# Antibody substitutions against a DUF982 domain-containing protein

The target is a DUF982 domain-containing protein from the Brucella/Ochrobactrum group.

Target sequence (its residues carry no prefix): MEQVHWDDAVIIEIADGITQSVRTVADAENILLSQWNRFELNSLGAAIKACLLCSHDITSTEDARLAFQRAASTSGILV

Starting antibody Fv (heavy chain H: and light chain L:, each numbered sequentially): VH: QVQLQQSGPELEKPGASVKISCKASGYTSTKYIMNWVKQSHGKSLEWIGLINTDRAKASYNQKFRGKATLTVDKSSSTAYMDLLSLTSEDSAVYFCARDELSETYLDYWGSGTPVTVSS VL: DIELTQSPAIMSASPGEKVTMTCSASSSINYVHWYQQKSGTSPKRWIYDTSKLASGVPGRFSGSGSGNSYSLTISSVEAEDDATYYCQQFSRELITFGSGTKVEIK

Co-folded model of the target and the binder:
Amino acid sequence: MEQVHWDDAVIIEIADGITQSVRTVADAENILLSQWNRFELNSLGAAIKACLLCSHDITSTEDARLAFQRAASTSGILV
Amino acid sequence: QVQLQQSGPELEKPGASVKISCKASGYTSTKYIMNWVKQSHGKSLEWIGLINTDRAKASYNQKFRGKATLTVDKSSSTAYMDLLSLTSEDSAVYFCARDELSETYLDYWGSGTPVTVSS
Amino acid sequence: DIELTQSPAIMSASPGEKVTMTCSASSSINYVHWYQQKSGTSPKRWIYDTSKLASGVPGRFSGSGSGNSYSLTISSVEAEDDATYYCQQFSRELITFGSGTKVEIK
């Protein structure tokens, strides 16, 4: 498990009035894979790819963060 | 009108090495992931690995670690795969296939490079 | 490691028959992609994101599934559908292809 941090947290709504500050690629991966039905499918795929490739040192941390943020935004859970 | 031009057929002896090239053209983006896939005659597709052509970072299917090495020459838009210590089990058609950073499927495939290892 | 097992490995069909093939994953996954490969050619993107048809794919093709089990269906097979179909996943260990289903038309 890789603990790749990004500086600007992505804040998402996990329940009514409850938010989570997502600061690692690993946490983003787990959210995308375990809570996938909360995400719009096109942006889900792109976010999964960016985060998993980042964990393999293939893509940049910022690319992963932006893809995750975009998925949260298009799925209506970005705070 | 993306095109992936692969090097021609190879015939090699056991124990030799071979280097296969895949030149990309027609791209609107210079940032993409190049994948390599093995297909033995009458057999299924096996994913070998991928390389980020901008960062030159590669990841491999565990089965092919030590067998395959992926590199890229950004100035010529060419990706390479080296196959080491060839055996008859390496006889196959090898495809390069590209995806964009935002996609998880392989949209553009080369025509394949046959490699035959004599027994 | 996620393994994709396709069933059946080989099938024969007459024109007009409904054909269904499956792709079973060893662990739950979010979606699959499908490729069609005719003899002597490169694979072509066929179905992506489980159920979306690639450009130019006839409407007789459909895809479905979730979790561990995914399917490709041809509602009324035609001679041009003679090919091998592969599923593909993308997950923590990146790309895996299925074992393939060869469809032979009469």

All structures and binding effects described here are computed predictions, and none has been measured.

## Around Lys49 and His56

Q: Step 1 applies H:S59P+H:D99N+H:L101F to the starting design, the first reference. What happens?

A: Predicted affinity decreases sharply, and the reference stays. Originally H:Ser59 hydrogen-bonds to His56, H:Asp99 forms a salt bridge with Lys49, and H:Leu101 grazes that lysine. Proline lacks the hydroxyl and asparagine the charge, but the variant cannot be placed reliably, so the cause is uncertain.

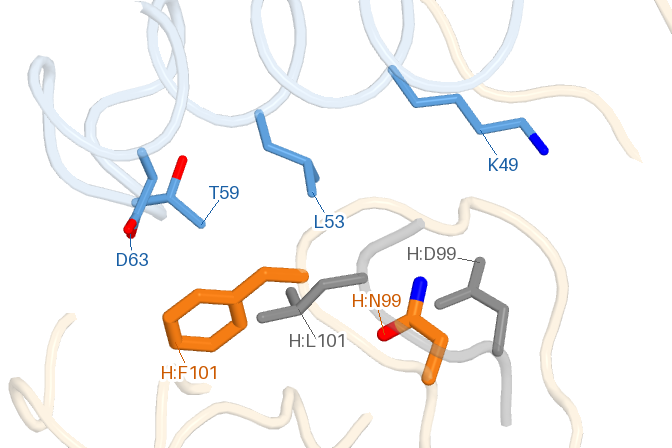
H:L101F and H:D99N near Lys49, Leu53, Thr59 and Asp63, with old side chains gray, new ones orange and target residues blue. Each close-up shows one of several predicted models, with close polar atoms joined by dashes; a bond that most other predictions lack is treated as absent in the text.

Q: What does L:L94I do in step 2?

A: Predicted binding is essentially unchanged, and the substitution is not kept. Leucine in this CDR-L3 position rests against Leu53 and His56, while isoleucine makes no lasting contact. Gains elsewhere, including a salt bridge from H:Arg55 to Asp57, may offset this and other losses.

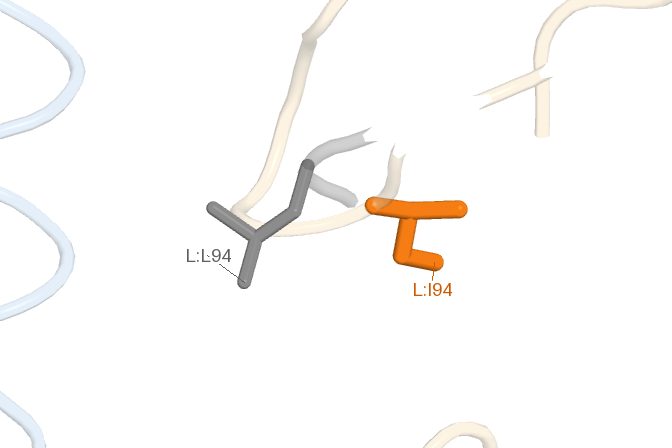
L:L94I, with the old binder laid onto the new pose and no target residue close enough to draw.

Q: How does H:D99N+H:L101V+L:D49L fare in step 3?

A: Predicted affinity holds about level, so the reference stands. H:Asn99 gives up the salt bridge to Lys49, but the backbone of H:Val101 hydrogen-bonds to that lysine. L:Leu49 lies against Leu41 and Asn42, where aspartate only brushed Asn42. The bridge thus appears dispensable, at least alongside these new contacts.

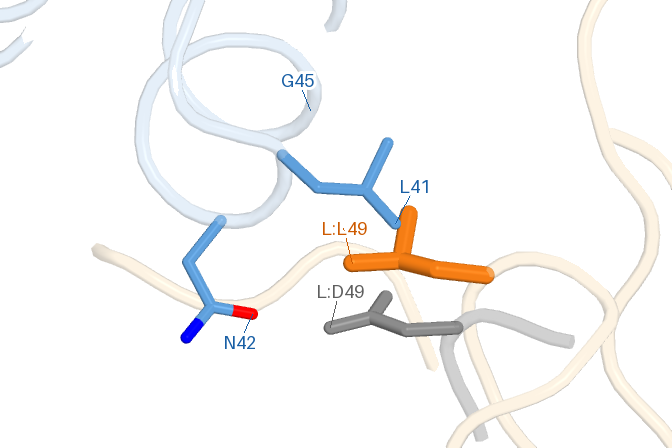
L:D49L beside Leu41, Asn42 and Gly45.

Q: And H:A58F+H:D99Q+H:S102V in step 4?

A: The set is predicted to impair binding and is dropped. Glutamine removes the charge facing Lys49, while larger hydrophobic groups replace small residues that skimmed Ile58 and Ala46. Crowding is possible, but there is no dependable model of the complex to show it.

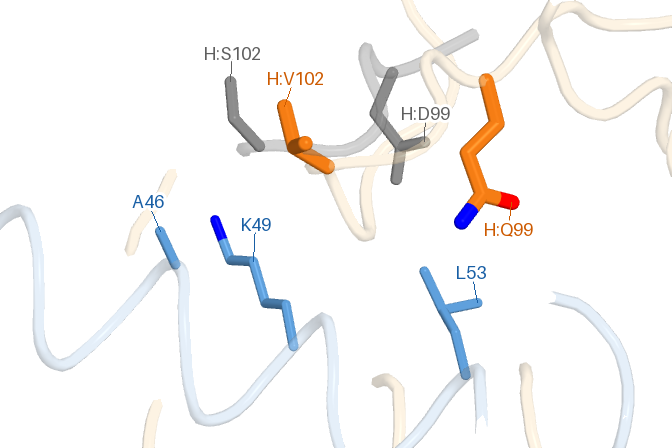
H:S102V and H:D99Q near Ala46, Lys49 and Leu53.

## The light-chain loops and the CDR-H2 patch

Q: Step 5 removes a hydroxyl with L:Y31F. What is the effect?

A: Predicted affinity increases, and this becomes the reference. Tyrosine in CDR-L1 lightly touches Gly45 and Ile48, and phenylalanine only Ile48, so the contacts do not explain the gain. A plain ring may suit this nonpolar helix surface better, since a sheltered hydroxyl needs a hydrogen-bond partner.

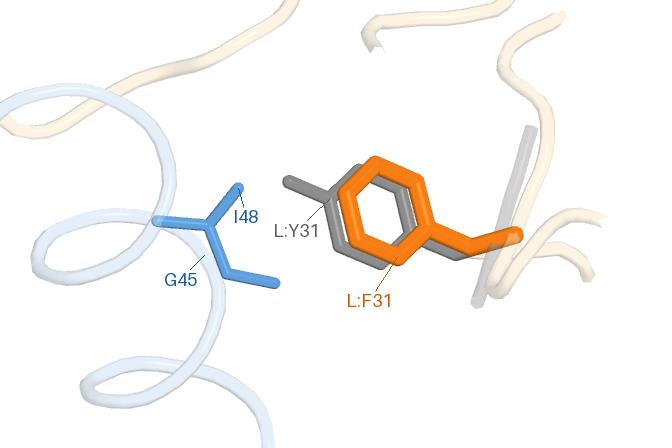
L:Y31F beside Gly45 and Ile48.

Q: What follows from H:I33A+H:S59K+H:D99H+L:S91G in step 6?

A: The set is predicted to impair binding severely and is discarded. It shortens the side chain covering Leu53, replaces the partners of His56 and Lys49, and trims a serine near Leu52. No trustworthy binding arrangement emerges, and no single substitution can be blamed.

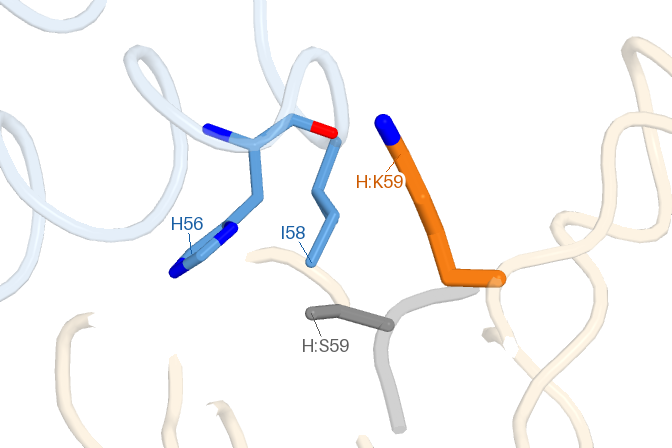
H:S59K near His56 and Ile58.

Q: What about L:R92L alone, in step 7?

A: Predicted affinity decreases, so arginine stays. It forms a salt bridge with Glu29, hydrogen-bonds to Asn30, lies along Leu33 and bonds to His56 through its backbone. Leucine merely grazes Leu33, Leu52 and His56, and the bond from H:Ser59 to His56 also disappears. The site seems to favor arginine's long stem and charged tip.

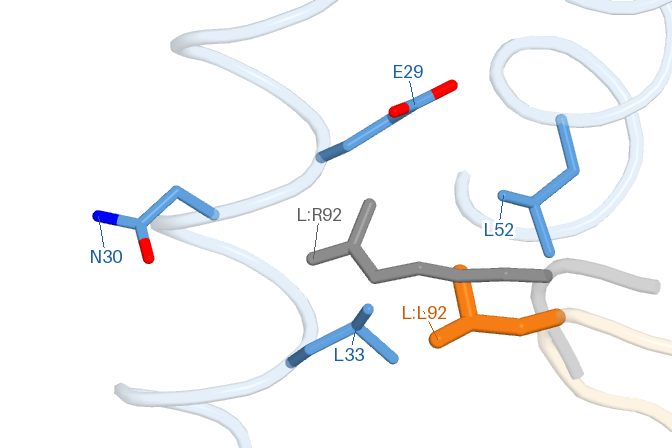
L:R92L among Glu29, Asn30, Leu33 and Leu52.

Q: Where does H:N52Y+H:E100A+H:S102D lead in step 8?

A: Together they are predicted to improve binding, and all enter the reference. H:Tyr52 trades asparagine's hydrogen bond to the Ile58 backbone for ring contact with Ile58 and Thr59. H:Ala100 keeps the bond to Lys49, which uses the antibody's backbone and needs no glutamate. H:Asp102 still skims Ala46 and now brings a negative charge near Lys49. Their separate contributions are unknown.

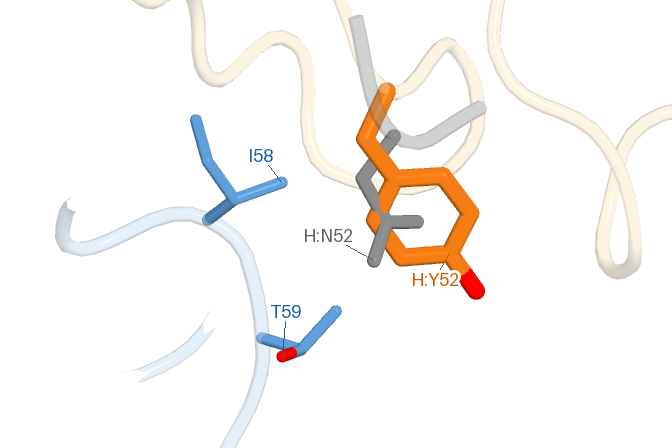
H:N52Y against Ile58 and Thr59.

Q: What comes of H:S29F+L:N30K+L:S91G in step 9?

A: Predicted affinity increases, making this the reference. Where L:Asn30 made only glancing contacts, lysine stretches along Leu33 and Leu44 and hydrogen-bonds to the backbone of Ser34 and Gln35. Its hydrocarbon stem and amine suit such a junction of helix and loop. H:Phe29 stays off the target and L:Gly91 still just brushes Leu52, so lysine is a plausible but unproven source of the gain.

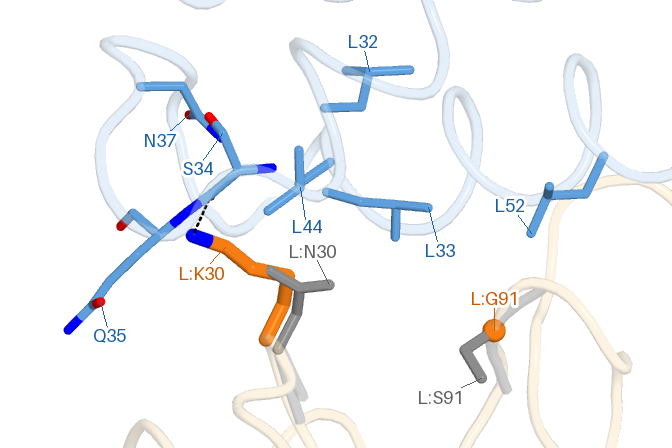
L:N30K and L:S91G with Leu33, Ser34, Gln35, Leu44 and Leu52.

## The central helix and its flanking loops

Q: Step 10 tries H:Y52W+H:L101T+H:D102Y. How does it do?

A: Predicted affinity falls steeply, and none is kept. H:Trp52 retains Ile58 but loses Thr59, H:Thr101 gives up leucine's light contacts, and H:Tyr102 removes the negative charge near Lys49 without making closer contact. The larger rings appear to add bulk without a better fit.

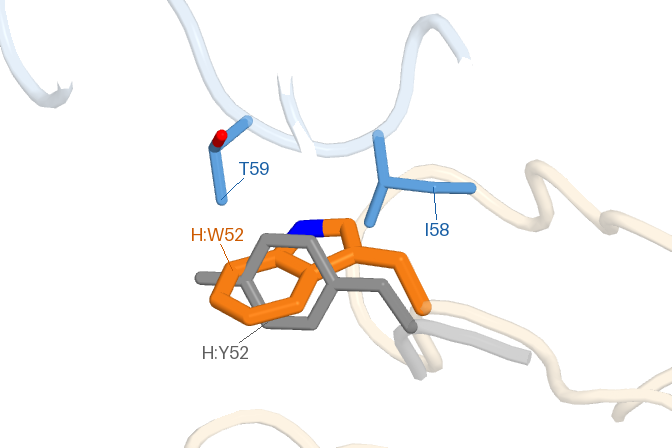
H:Y52W beside Ile58 and Thr59.

Q: What is the result of H:L101R+H:E103S+L:F31Y+L:L94F in step 11?

A: The combination is predicted to impair binding greatly, leaving the reference as it is. L:Phe94 adds Leu52 and Leu53 to its His56 contact, and H:Ser103 preserves the backbone bond to Lys49. However, L:Tyr31 exchanges Ile48 for Leu41, and L:Arg92 loses its bond to His56. Adding arginine and removing glutamate near Lys49 may also be electrostatically unfavorable.

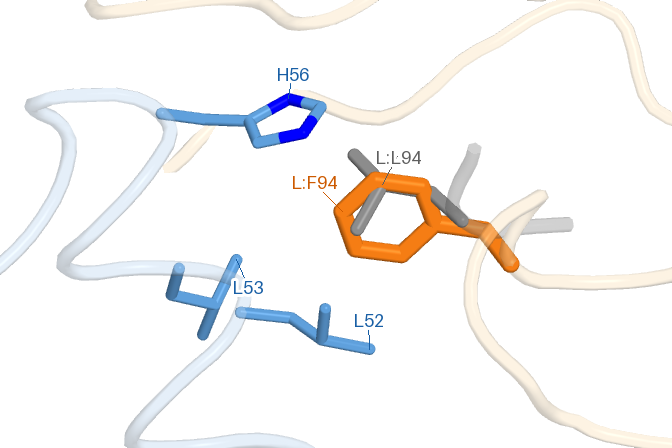
L:L94F with Leu52, Leu53 and His56.

Q: How does step 12, H:L101I+L:F90L+L:R92S, compare?

A: Predicted affinity drops far below that of the reference, which is retained. L:Leu90 keeps Lys49 and Leu52 but lacks phenylalanine's contact with Ile48, and H:Ile101 grazes only Lys49. L:Ser92 keeps the backbone bond to His56 but loses Glu29, Asn30 and Leu33, which fits the cost of removing arginine in step 7.

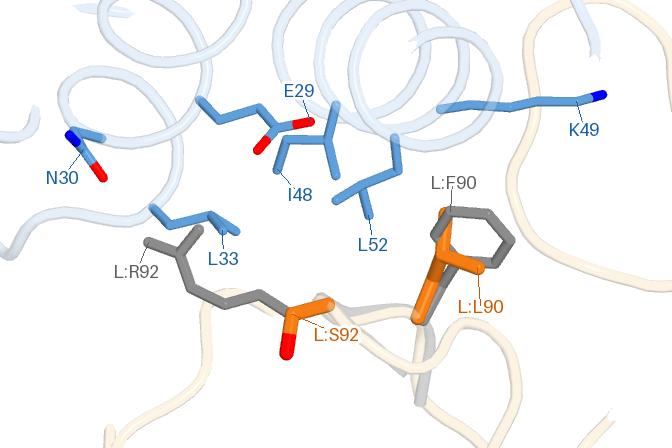
L:R92S and L:F90L near Glu29, Asn30, Leu33, Ile48, Lys49 and Leu52.

Q: What does H:K57M+H:E103D+L:K30Y bring in step 13?

A: It brings a large decrease in predicted affinity and is set aside. H:Met57 still meets Ile58 but cannot pair with Asp57, while H:Asp103 keeps the backbone bond to Lys49. L:Tyr30 adds Trp36 and Ile48 to its contacts yet loses the bonds to Ser34 and Gln35. Extra hydrophobic contact may be a poor exchange for these polar interactions.

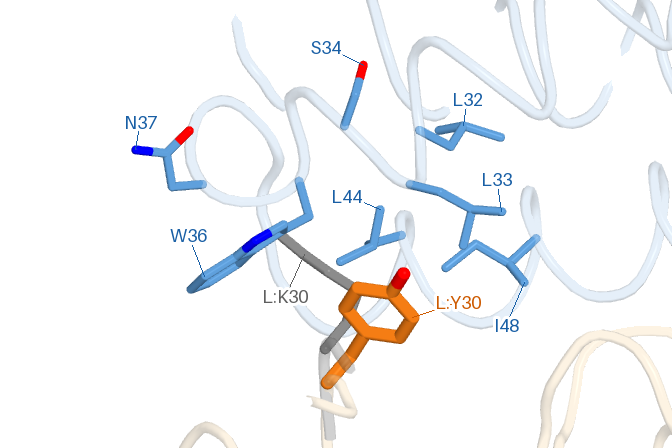
L:K30Y among Leu33, Ser34, Trp36, Leu44 and Ile48.

Q: Step 14 makes the single substitution H:T104D in CDR-H3. What happens?

A: It is predicted to impair binding severely, so threonine remains. Threonine sits against Gly45 and Lys49, whereas aspartate keeps only Lys49, with no salt bridge. L:Phe90 also shifts from Ile48 to Leu53. Pressing a carboxylate against the helix probably costs it water without supplying a suitable partner.

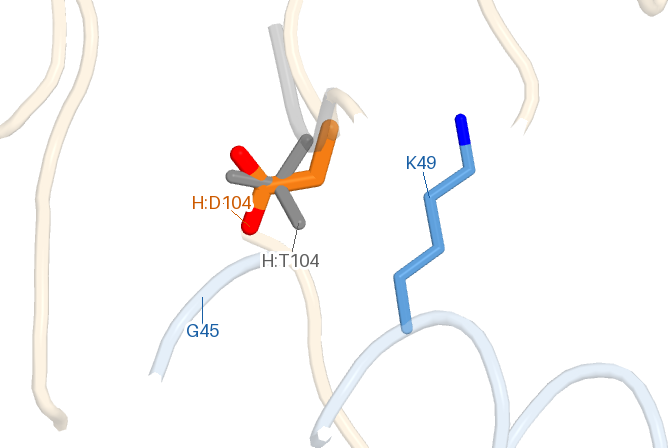
H:T104D beside Gly45 and Lys49.

Q: And H:F29S+H:A100L+L:K30N in step 15?

A: Predicted affinity decreases markedly, and the reference holds. H:Ser29 stays clear of the target, and H:Leu100 keeps the backbone bond to Lys49. L:Asn30 touches Trp36 in place of lysine's contacts with Leu33, Leu44, Ser34 and Gln35. This again suggests that lysine matters, though the other substitutions could contribute.

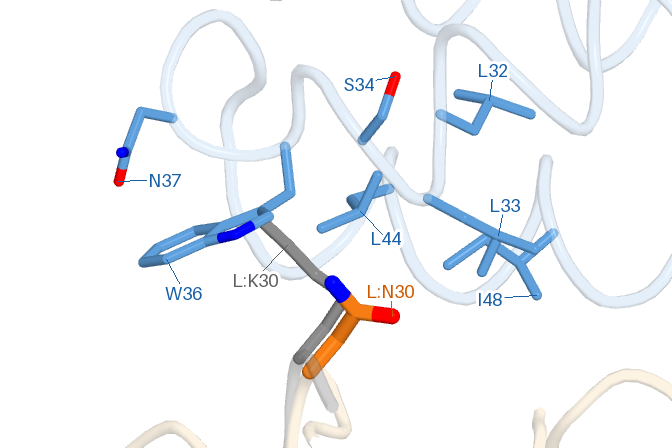
L:K30N near Leu33, Ser34, Trp36 and Leu44.

## Leu53 and the edges of the site

Q: What is the effect of H:K31D+H:I33L+H:A58N+L:I95Y in step 16?

A: The set is predicted to improve binding and becomes the reference. H:Leu33 settles against Leu53, which isoleucine only grazes in the preceding reference. H:Asn58 brushes His56 as well as Ile58, and L:Tyr95 just reaches Lys49. H:Asp31 makes no lasting contact, and the salt bridge from H:Lys57 to Asp57 is lost. A closer hydrophobic fit may help, but no substitution is tested alone.

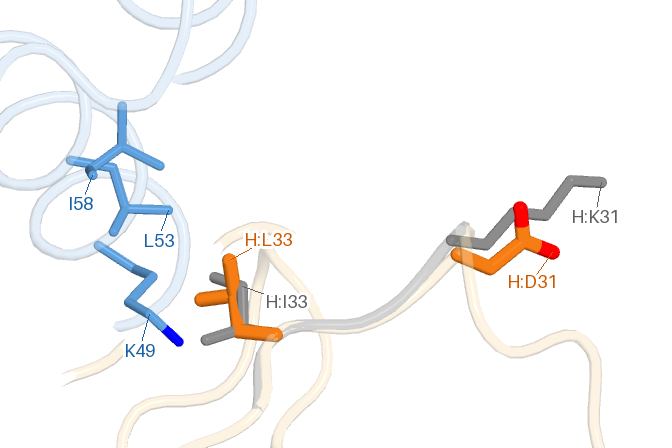
H:I33L and H:K31D with Lys49, Leu53 and Ile58.

Q: How does H:N58V+H:T104L+L:F90T fare in step 17?

A: Predicted affinity decreases, and the set is not adopted. H:Val58 and H:Leu104 touch the same residues as their predecessors. L:Thr90, however, only skims Leu52, where phenylalanine spanned Ile48, Lys49 and Leu52. Losing that ring is a likely contributor, consistent with step 12.

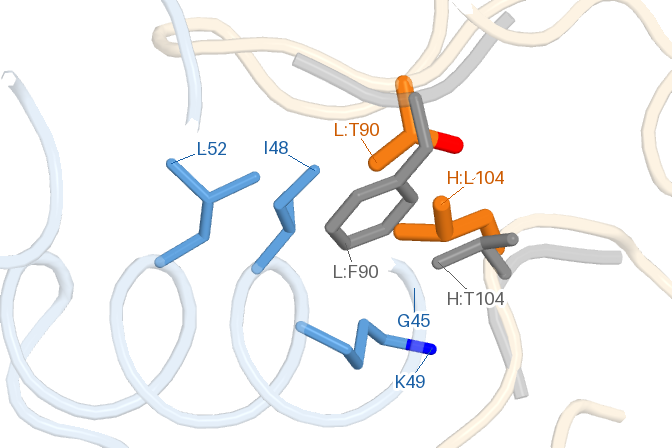
H:T104L and L:F90T near Gly45, Ile48, Lys49 and Leu52.

Q: What does H:L33S+H:D102E+H:E103D+L:S28R do in step 18?

A: It is predicted to impair binding, so the reference stays. H:Ser33 loses Leu53, and H:Glu102 meets Ala46 more loosely than aspartate does. H:Asp103 keeps the backbone bond to Lys49. L:Arg28 makes closer contact with Gln35 than serine, apparently without making up for the losses.

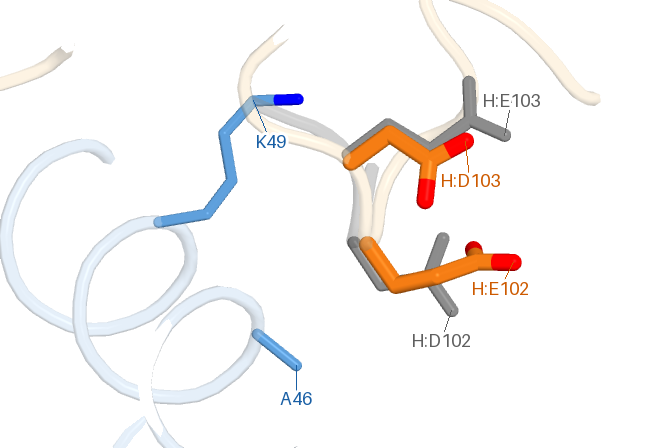
H:D102E and H:E103D beside Ala46 and Lys49.

## The whole interface

Q: Which design is best overall?

A: The step 16 design, which accumulates the substitutions of steps 5, 8, 9 and 16. Its predicted affinity is far higher than that of the starting antibody, and its interface is modelled with confidence.

Final sequence: VH: QVQLQQSGPELEKPGASVKISCKASGYTFTDYLMNWVKQSHGKSLEWIGLIYTDRAKNSYNQKFRGKATLTVDKSSSTAYMDLLSLTSEDSAVYFCARDALDETYLDYWGSGTPVTVSS VL: DIELTQSPAIMSASPGEKVTMTCSASSSIKFVHWYQQKSGTSPKRWIYDTSKLASGVPGRFSGSGSGNSYSLTISSVEAEDDATYYCQQFGRELYTFGSGTKVEIK

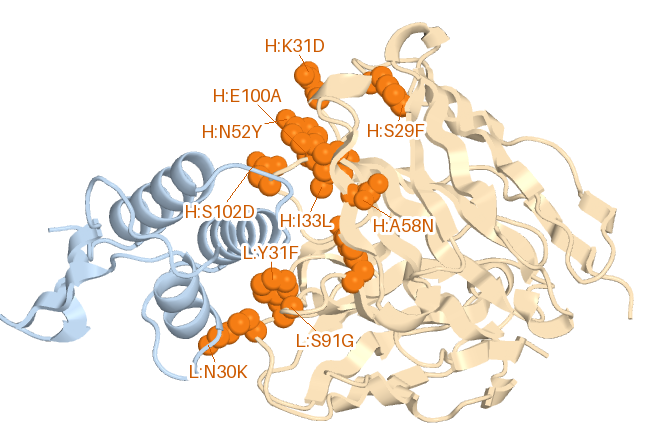
The whole final complex, with the target pale blue, the binder pale orange and side chains that differ from the start as orange spheres.

Q: What does this target want from a binder?

A: The predictions favor polar partners for Lys49, surrounded by close hydrophobic contacts. H:Asp99 supplies a salt bridge, while H:Ala100 and H:Glu103 bond through their backbones, an interaction that survives side-chain changes. L:Phe31 and L:Phe90 cover the helix from Leu41 to Leu52, uncharged H:Thr104 fits against Gly45, and H:Leu33 meets Leu53.

On one flank, long basic side chains are favored: L:Arg92 for Glu29 and Asn30, and L:Lys30 for Leu33, Leu44 and the Ser34 backbone. On the other, H:Tyr52 covers Ile58 and Thr59, and the hydroxyl of H:Ser59 bonds to His56.

The clearest predicted penalties, each isolated by a single substitution, attach to aspartate at H:104, leucine at L:92 and tyrosine in place of L:Phe31. With less certainty, the predictions also argue against shrinking L:Phe90 or H:Leu33, replacing L:Lys30, and adding positive charge near Lys49.